The target is a bacterial DUF559 domain-containing protein: MAIIARARAMRKALTPSEARLWVALRELRHEGLHFRRHAPLRGYYLDFFCWARGVIVEVDGGSHLDEDRARQDRVRDVVFAREGLITLRYDNLMVRDELAQVVEDVRGRCLARPTRSPLRGDHPPPQGEGEDFS

The starting nanobody, numbered sequentially along its chain, is: ELQLVESGGGLVQAGGSLTVSCAASGFTVSDYIMGWSRQAPGKERELVAYILKDGDTGYEDTVKGRFTISRDNAKNTLYLQMNSLKPEDTAMYYCAREGDTDFSWDYWGQGTQVTVSG

A model of the two together, with the target as the first chain:
């Protein structure tokens, strides 16, 4: 017997589309592209982040209806661009319907960028340790 | 009629193992992204494992290496094998299916209780 529980009860969990994207992005590790999920950086939590290439991937739920969110996204993108990071934004429909193209776009953008050095060691930046990313 | 019926919960000692099942009807489990969530008293539901249409899986960090999601397409049933259980794994476990039109988990069962003592 199914009881419908909307996204409010699950807002800290991956959506199905985000889960599909994560599994696909995780496979890029075999090409040396290591993504972190829900990565903390500069007071923000990033959906997916490849520190070595400075690429942020965000899945948007069609938030064009909310000007405050759009403004906050623009501010964040400018902050990270000043540090040499790029943000790739894809809406849920692109992830659902064009996943292969989304993944190839992410892969291509990553491979076109120089590899960045870790700030504090040889391993991927640790989640939750503050400002290790740059 | 779409139905998700969980079973297999119970009381188990810390370090033990338990498998919970989710029998689905009204749809084919391999046609959808399926998942297991849990909710402990006083906490929000959290997604602990999911399985994609092609069979690829994913896990939350707190259960990775201990829990295994799987499905049996002939029985139209989703499973969660839980090993090395800890008291903090105590929760109501829910089977979930992705929605038809929205990018959320829209269909849920009634849940099965897992209680880990010790």
């Amino acid at each position: 017997m199914a009881i419908i529980a909307r996204a409010r009860a699950m807002r800290k969990a991956l959506t199905p589309s985000e889960a599909r994207l994560w599994v696909a992005l995780r496979e890029l590790r075999h090409e040396g592209l290591h993504f972190r999920r829900h990565a903390p950086l500069r007071g923000y939590y990033l959906d997916f982040f490849c520190w070595a290439r400075g690429v942020i991937v965000e899945v948007d739920g069609g938030s064009h209806l909310d000007e405050d969110r759009a403004r906050q996204d623009r501010v964040r993108d400018v902050v990270f661009a000043r540090e040499g990071l790029i943000t790739l934004r894809y809406d849920n429909l692109m992830v659902r319907d064009e996943l292969a193209q989304v993944v190839e776009d992410v892969r291509g953008r990553c491979l076109a960028r120089p590899t960045r050095s870790p700030l504090r060691g040889d391993h991927p930046p640790p989640q939750g340790e503050g400002e290790d990313f740059s | 009629e779409l139905q998700l019926v969980e079973s297999g919960g119970g009381l188990v000692q810390a370090g033990g193992s338990l498998t919970v099942s989710c029998a689905a009807s009204g749809f084919t489990v391999s046609d959808y992204i399926m998942g297991w969530s849990r909710q402990a008293p006083g906490k929000e539901r959290e997604l602990v494992a999911y399985i994609l249409k092609d069979g690829d899986t994913g896990y939350e960090d707190t259960v990775k290496g201990r829990f295994t999601i799987s499905r049996d397409n002939a029985k139209n049933t989703l499973y969660l094998q839980m090993n090395s259980l800890k008291p903090e794994d105590t929760a109501m476990y829910y089977c979930a299916r992705e929605g038809d039109t929205d990018f959320s988990w829209d269909y849920w069962g009634q849940g099965t209780q897992v209680t880990v003592s010790g």

All structures and binding changes here are computed rather than measured, reflecting how a structure prediction model rates each variant's interface.

The first candidate makes S104F/Y107I in the starting design, our initial template, and predicted binding is reduced. Both positions lie in the binder's CDR3, where S104 only grazes target P16 and Y107 has no stable partner. The candidate cannot be placed reliably on the target, and such sparse original contacts do not explain the loss.

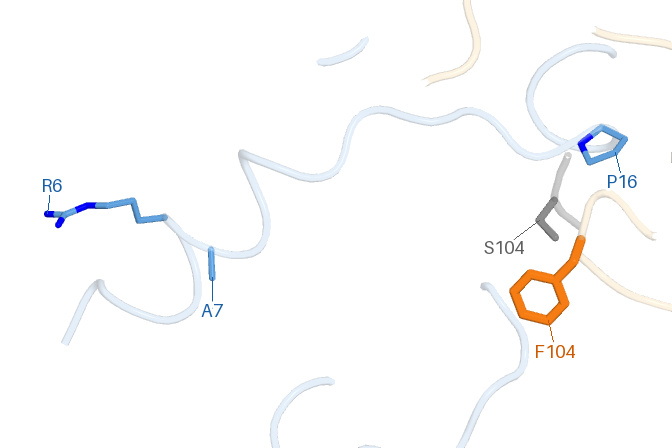
S104F is shown near target R6, A7 and P16, with the old side chain in gray, the new one in orange and target residues in blue. Here and below, any dashes link polar atoms that lie close in one sampled model; the discussion ignores those that don't recur across predictions.

D56M/E98S has a strongly negative predicted effect. In the template, D56 of CDR2 rests against target V23, and E98 of CDR3 against target P16. Methionine might seem a natural partner for valine, but no dependable complex emerges to show whether they meet. Shortening E98 may remove support for the proline, although either change could be responsible.

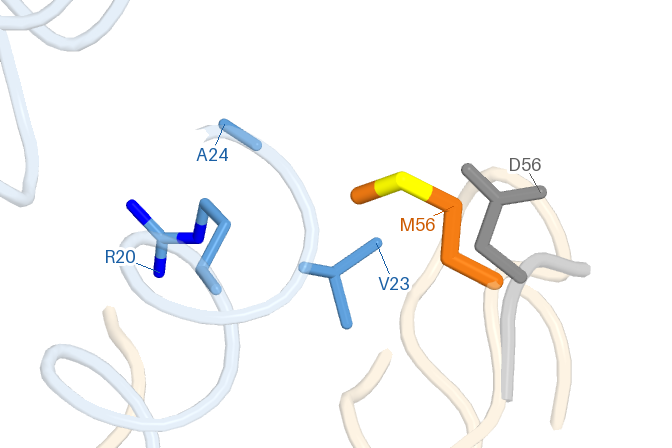
D56M is overlaid on the template's pose beside target R20, V23 and A24.

With S104P/Y107M, predicted binding falls sharply. The replaced residues offer little beyond the light touch of binder S104 on target P16, yet the binding arrangement becomes uncertain. Proline restricts the backbone and tyrosine can support a loop from within, so the cost may lie in the shape of CDR3.

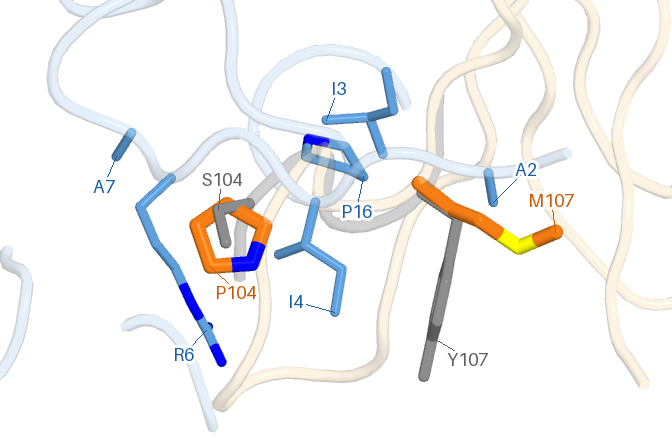
S104P/Y107M is superimposed on the template's pose, with target residues including R6, A7 and P16.

Predicted binding is also greatly reduced by I33Y/F103Q. The binder's I33, in CDR1, lies against target P16 and R20, while its F103, in CDR3, covers target N92, L93 and R96. The pair adds bulk at the first site and trades an aromatic ring for an amide at the second. Without a trustworthy new structure, crowding and lost packing both remain possible causes.

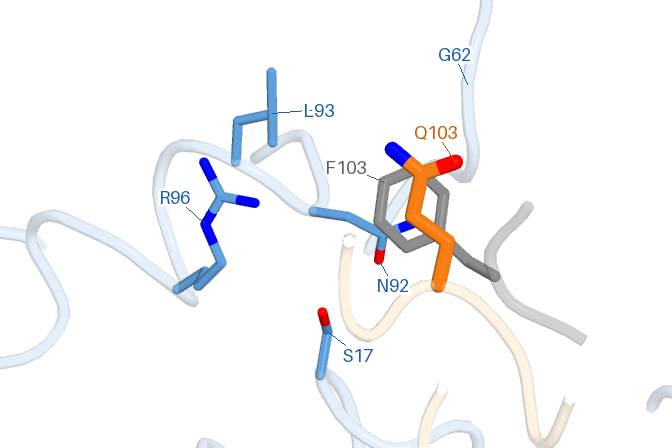
F103Q appears among target S17, G62, N92, L93 and R96.

I33T/T57W leaves predicted binding essentially unchanged. The binder's smaller T33 keeps target P16 but lets go of target R20, which now forms salt bridges with binder E98 and D102. In CDR2, W57 preserves the backbone hydrogen bond to target R26 and adds packing against target F133. Gains and losses may cancel, and neither change is kept.

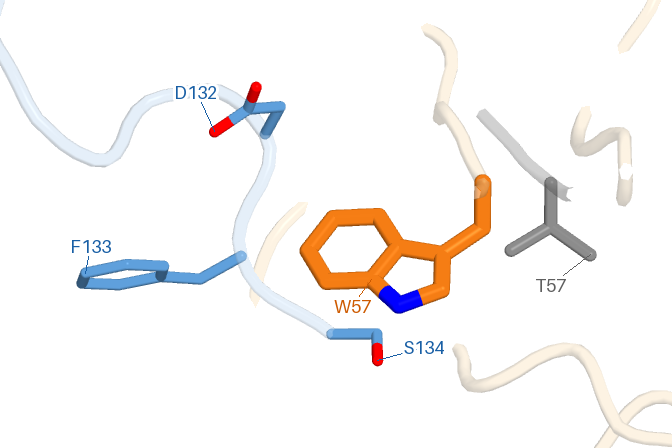
T57W is drawn with target D132, F133 and S134.

For D56S/D106S, the predicted effect is positive. Binder S56 only brushes target V23, where aspartate packed against it, and position 106 in CDR3 has no lasting contact before or after. The nanobody shifts, so that its E98 gains a salt bridge to target R20 while its framework E60 loses one to target R37. The benefit may come from this repositioning, though it cannot be assigned to either serine alone. This candidate becomes the template.

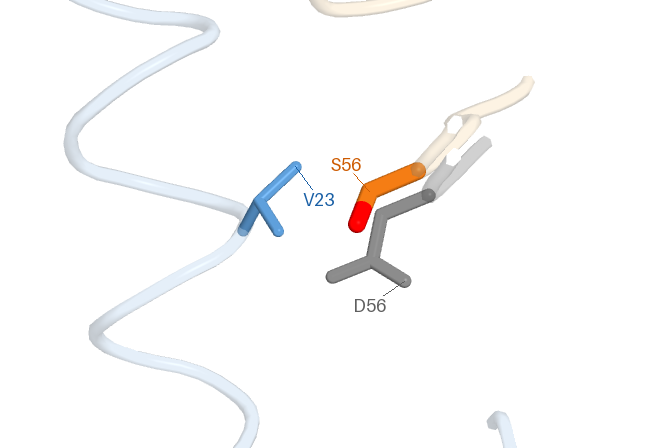
D56S is shown next to target V23.

Adding Y59V/S104F to the new template greatly reduces predicted binding. Y59 in CDR2 had a backbone hydrogen bond to target R37, and binder S104 sat at the edge of target P16. Valine could in principle keep a backbone bond, but the new geometry is too uncertain to tell. S104F has now appeared in two losing pairs, which casts suspicion on it without isolating it.

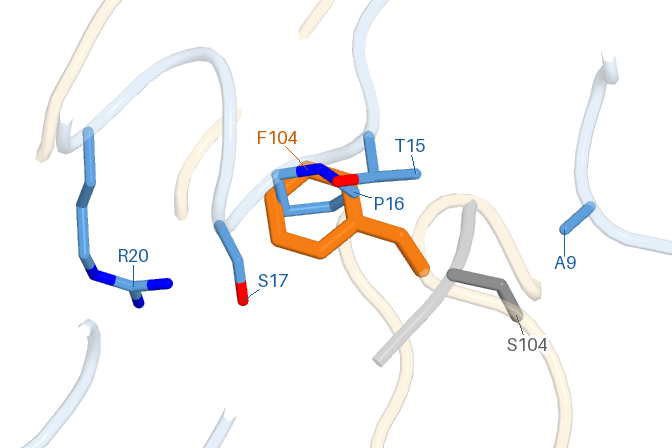
S104F is laid onto the template's pose near target T15, P16, S17 and R20.

L52V/E98D brings a steep drop in predicted binding. Beforehand, L52 in CDR2 contacts target V23, and binder E98 both leans on target P16 and pairs with target R20. Each change preserves chemical character while removing one carbon. No convincing placement is found, suggesting that reach matters at one or both positions: a conservative change can still leave a side chain short of its partner.

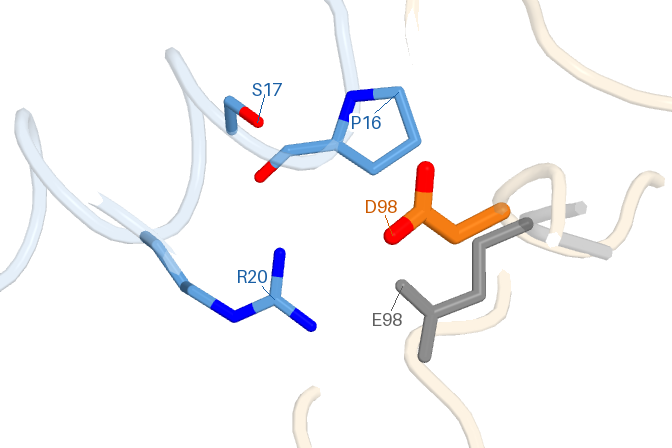
E98D is overlaid on the template's pose with target P16, S17 and R20.

The predicted effect of F103S/W105Y is strongly negative. Binder F103 had covered target N92, L93 and R96, while W105, also in CDR3, hydrogen-bonded to the backbone of target L14 and lay against T15 and P16. The new contacts cannot be read with confidence. Tyrosine is aromatic too, but holds its hydrogen-bond donor in a different place, so it may be unable to do both of tryptophan's jobs.

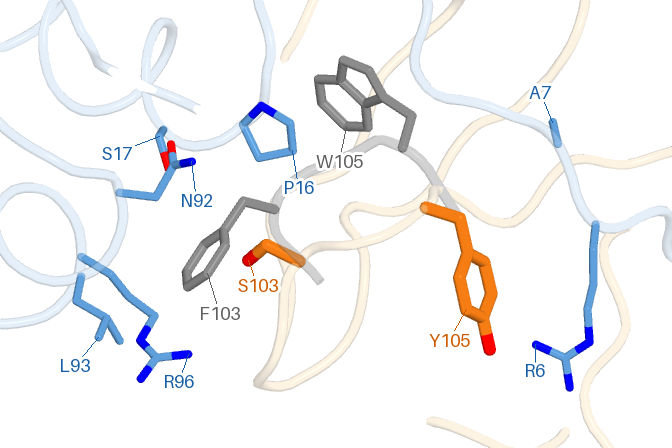
F103S/W105Y is set on the template's pose among target residues including P16, S17, N92, L93 and R96.

Y50W/W105I lowers predicted binding by a wide margin. In the template, Y50 of CDR2 sits against target L14 and A19, and binder W105 holds the target's L14 to P16 stretch. The candidate has no well-defined docking. Isoleucine lacks both the broad ring and the side-chain donor of W105, a plausible cost, but this pair cannot tell us what Y50W does by itself.

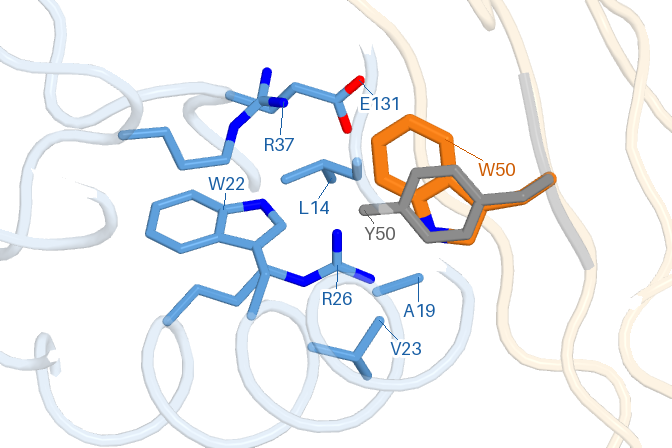
Y50W is superimposed on the template's pose near target L14, A19, W22 and V23.

With G58Y/F103L, predicted binding is much reduced. G58 in CDR2 had only skimmed target R26, and binder F103 had packed against target N92, L93 and R96. A tyrosine may not fit where there was no side chain, or leucine may fill the phenylalanine site poorly. The modelled complex is too doubtful to separate these ideas.

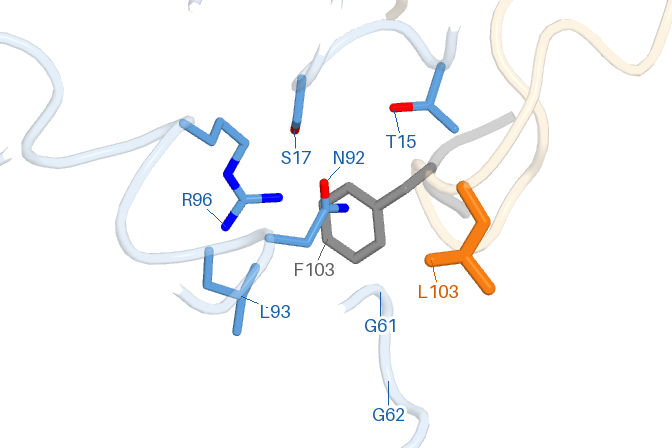
F103L is shown with target residues including T15, S17, N92, L93 and R96.

Y50H/S104D likewise has a large negative predicted effect. Histidine offers a smaller, more polar ring where binder Y50 met the nonpolar target residues L14 and A19, and aspartate puts a charge where binder S104 grazed target P16. Either could be a poor match for these surfaces, though there is no reliable structure to check.

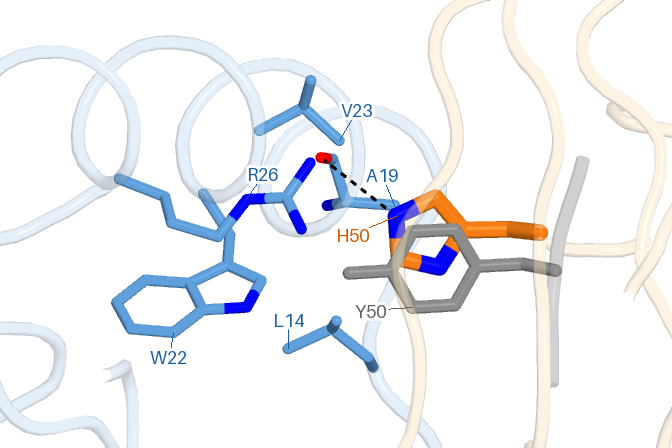
Y50H appears beside target L14, A19, W22, V23 and R26.

I33W/F103Q cuts predicted binding severely. It alters the packing of binder I33 on target P16 and R20 and of binder F103 on target N92, L93 and R96, and leaves the nanobody's position unresolved. The result echoes I33Y/F103Q. Because both candidates combine glutamine at 103 with a large ring at 33, the two explanations remain entangled.

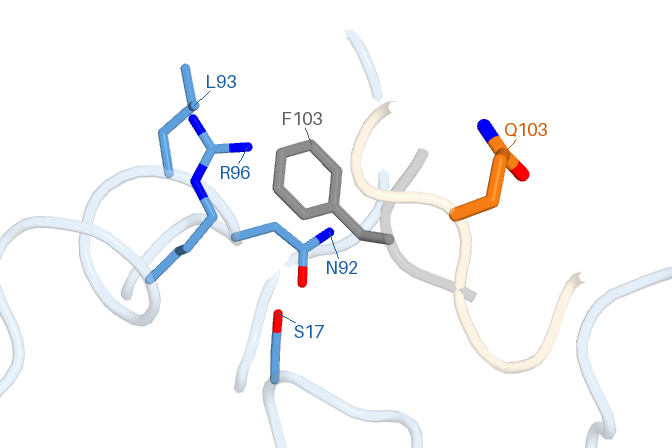
F103Q is laid onto the template's pose with target S17, N92, L93 and R96.

Y50W/F103D improves predicted binding. Binder W50 keeps tyrosine's contacts with target L14 and A19, extends to W22 and V23, and hydrogen-bonds to the A19 backbone. Binder D103 gives up target L93 and R96, packs against S17 and N92, and hydrogen-bonds to T15 and to both the side chain and backbone of S17. The nanobody shifts, restoring its E60 salt bridge to target R37 but bringing its D61 near the like-charged target D132.

The chemistry offers a likely reading. Tryptophan spreads over a nonpolar helix face, while aspartate suits the start of that helix, where backbone NH groups and nearby hydroxyls can donate hydrogen bonds. Both changes enter the template and share the credit. In hindsight, W105I looks the likelier cause of the loss with Y50W/W105I.

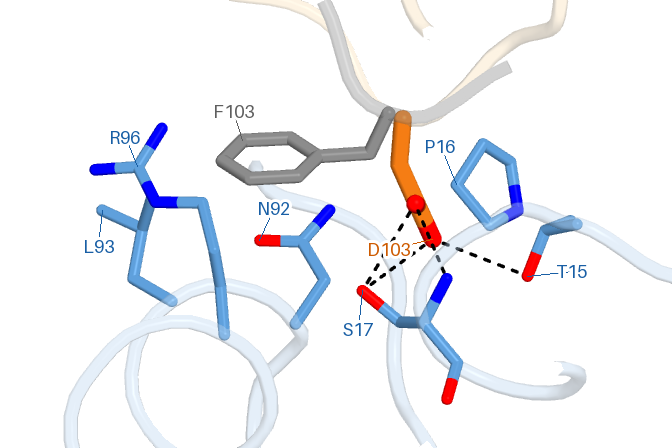
F103D is drawn among target T15, P16, S17, N92, L93 and R96.

On this template, S104L/W105L is strongly negative for predicted binding. Binder S104 had scarcely met target P16, whereas binder W105 had bonded to the target's L14 backbone and covered T15 and P16. Leucine's side chain cannot make that bond, and no credible complex results. Every replacement of W105 so far has accompanied a large loss, although always with a second change.

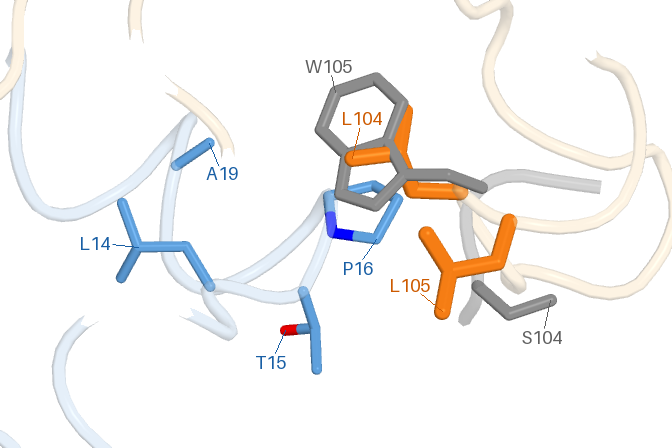
S104L/W105L is overlaid on the template's pose beside target L14, T15, P16 and A19.

Predicted binding drops heavily with L52K/G58W. In the template, binder L52 nestles against target R20 and V23, and binder G58 just reaches V23. Lysine would bring a positive charge toward the arginine, and tryptophan would need far more room than glycine. Repulsion and crowding are both reasonable guesses, since the candidate's orientation is unsettled.

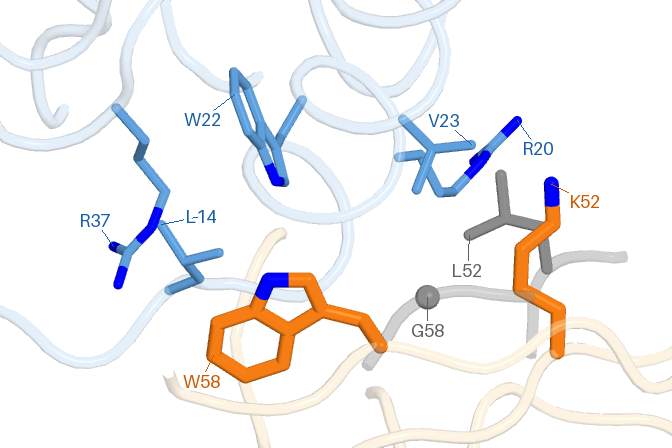
L52K/G58W is shown with target L14, R20, W22, V23 and R37.

I33L/T57N has a positive predicted effect. Binder L33 meets the same target P16 and R20 as isoleucine did, and binder N57, like the threonine, only brushes target V23, so the local contacts explain little. The nanobody does shift: its D100 gains a backbone hydrogen bond to target R96, and its K53 and D61 move away from the like charges of target R20 and D132, respectively. These gains may outweigh the lost packing of binder W105 on target T15. Both changes are carried forward.

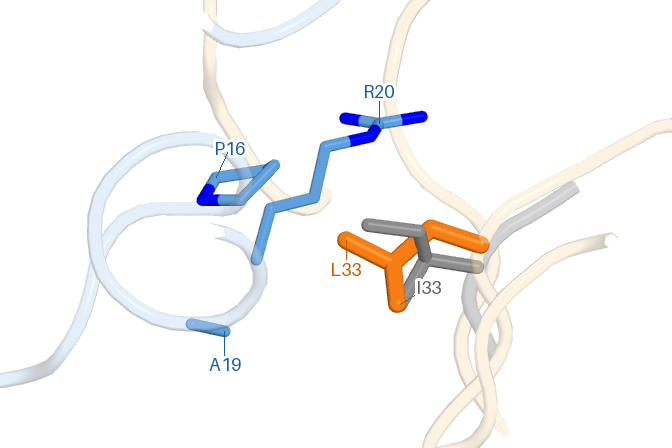
I33L appears next to target P16, A19 and R20.

S56Q/N57I is about neutral for predicted binding. The binder's longer Q56 packs against target V23, which serine only grazed, while I57 remains as marginal there as asparagine was. Meanwhile, binder L52 loses its own contact with V23. One contact seems to have been traded for another, and the template stays as it is.

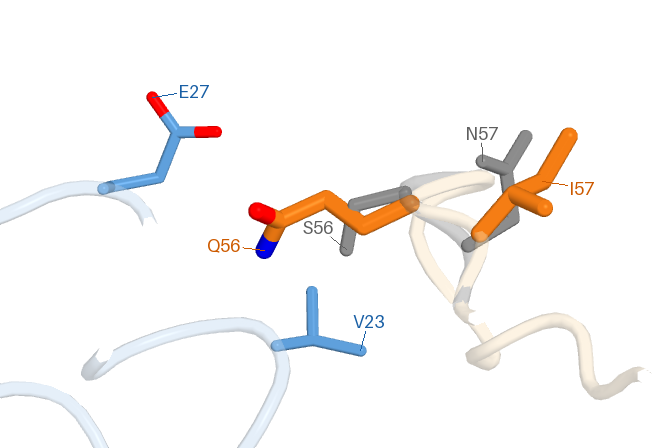
S56Q/N57I is drawn beside target V23 and E27.

The best design carries I33L/Y50W/D56S/T57N/F103D/D106S, with a confidently modelled interface and predicted binding greatly improved over the start. Its sequence is: ELQLVESGGGLVQAGGSLTVSCAASGFTVSDYLMGWSRQAPGKERELVAWILKDGSNGYEDTVKGRFTISRDNAKNTLYLQMNSLKPEDTAMYYCAREGDTDDSWSYWGQGTQVTVSG

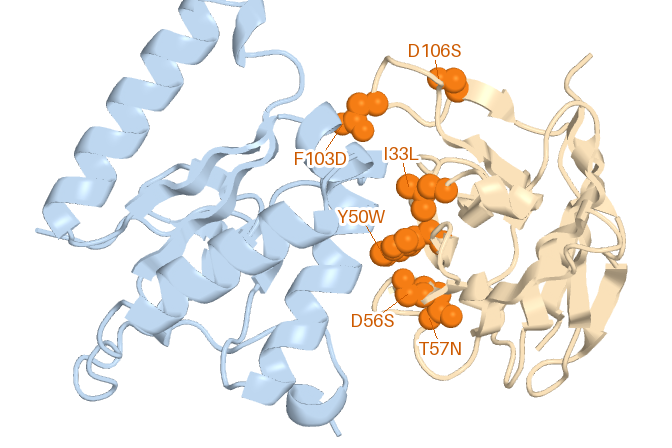
The whole final complex is shown with the target in pale blue, the binder in pale orange and side chains that differ from the start as orange spheres.

The predictions favor a binder that covers the target's L14 and T15 loop and the helix running on from P16, combining nonpolar packing with hydrogen bonds to the backbone. Tryptophan suits binder position 105, against target L14 and P16, and position 50, against target L14, A19, W22 and V23. Leucines at binder 33 and 52 supply medium-sized aliphatic surfaces around target P16, R20 and V23, and framework L47 adds packing on target L14.

Acidic side chains are favored where they have specific partners: binder D103 with target T15 and S17, binder E98 with target R20, and binder E60 with target R37. At binder 56 and 106, where the aspartates formed no salt bridge, a pair of serines is preferred. Position 57 accepts varied side chains.

The predictions argue against replacing binder W105, shortening E98, shortening or charging L52, putting large rings at 33 or 58, and disturbing S104 despite its slight contact. Each warning comes from paired changes and so remains provisional, as Y50W shows by appearing in both a large predicted loss and the best design.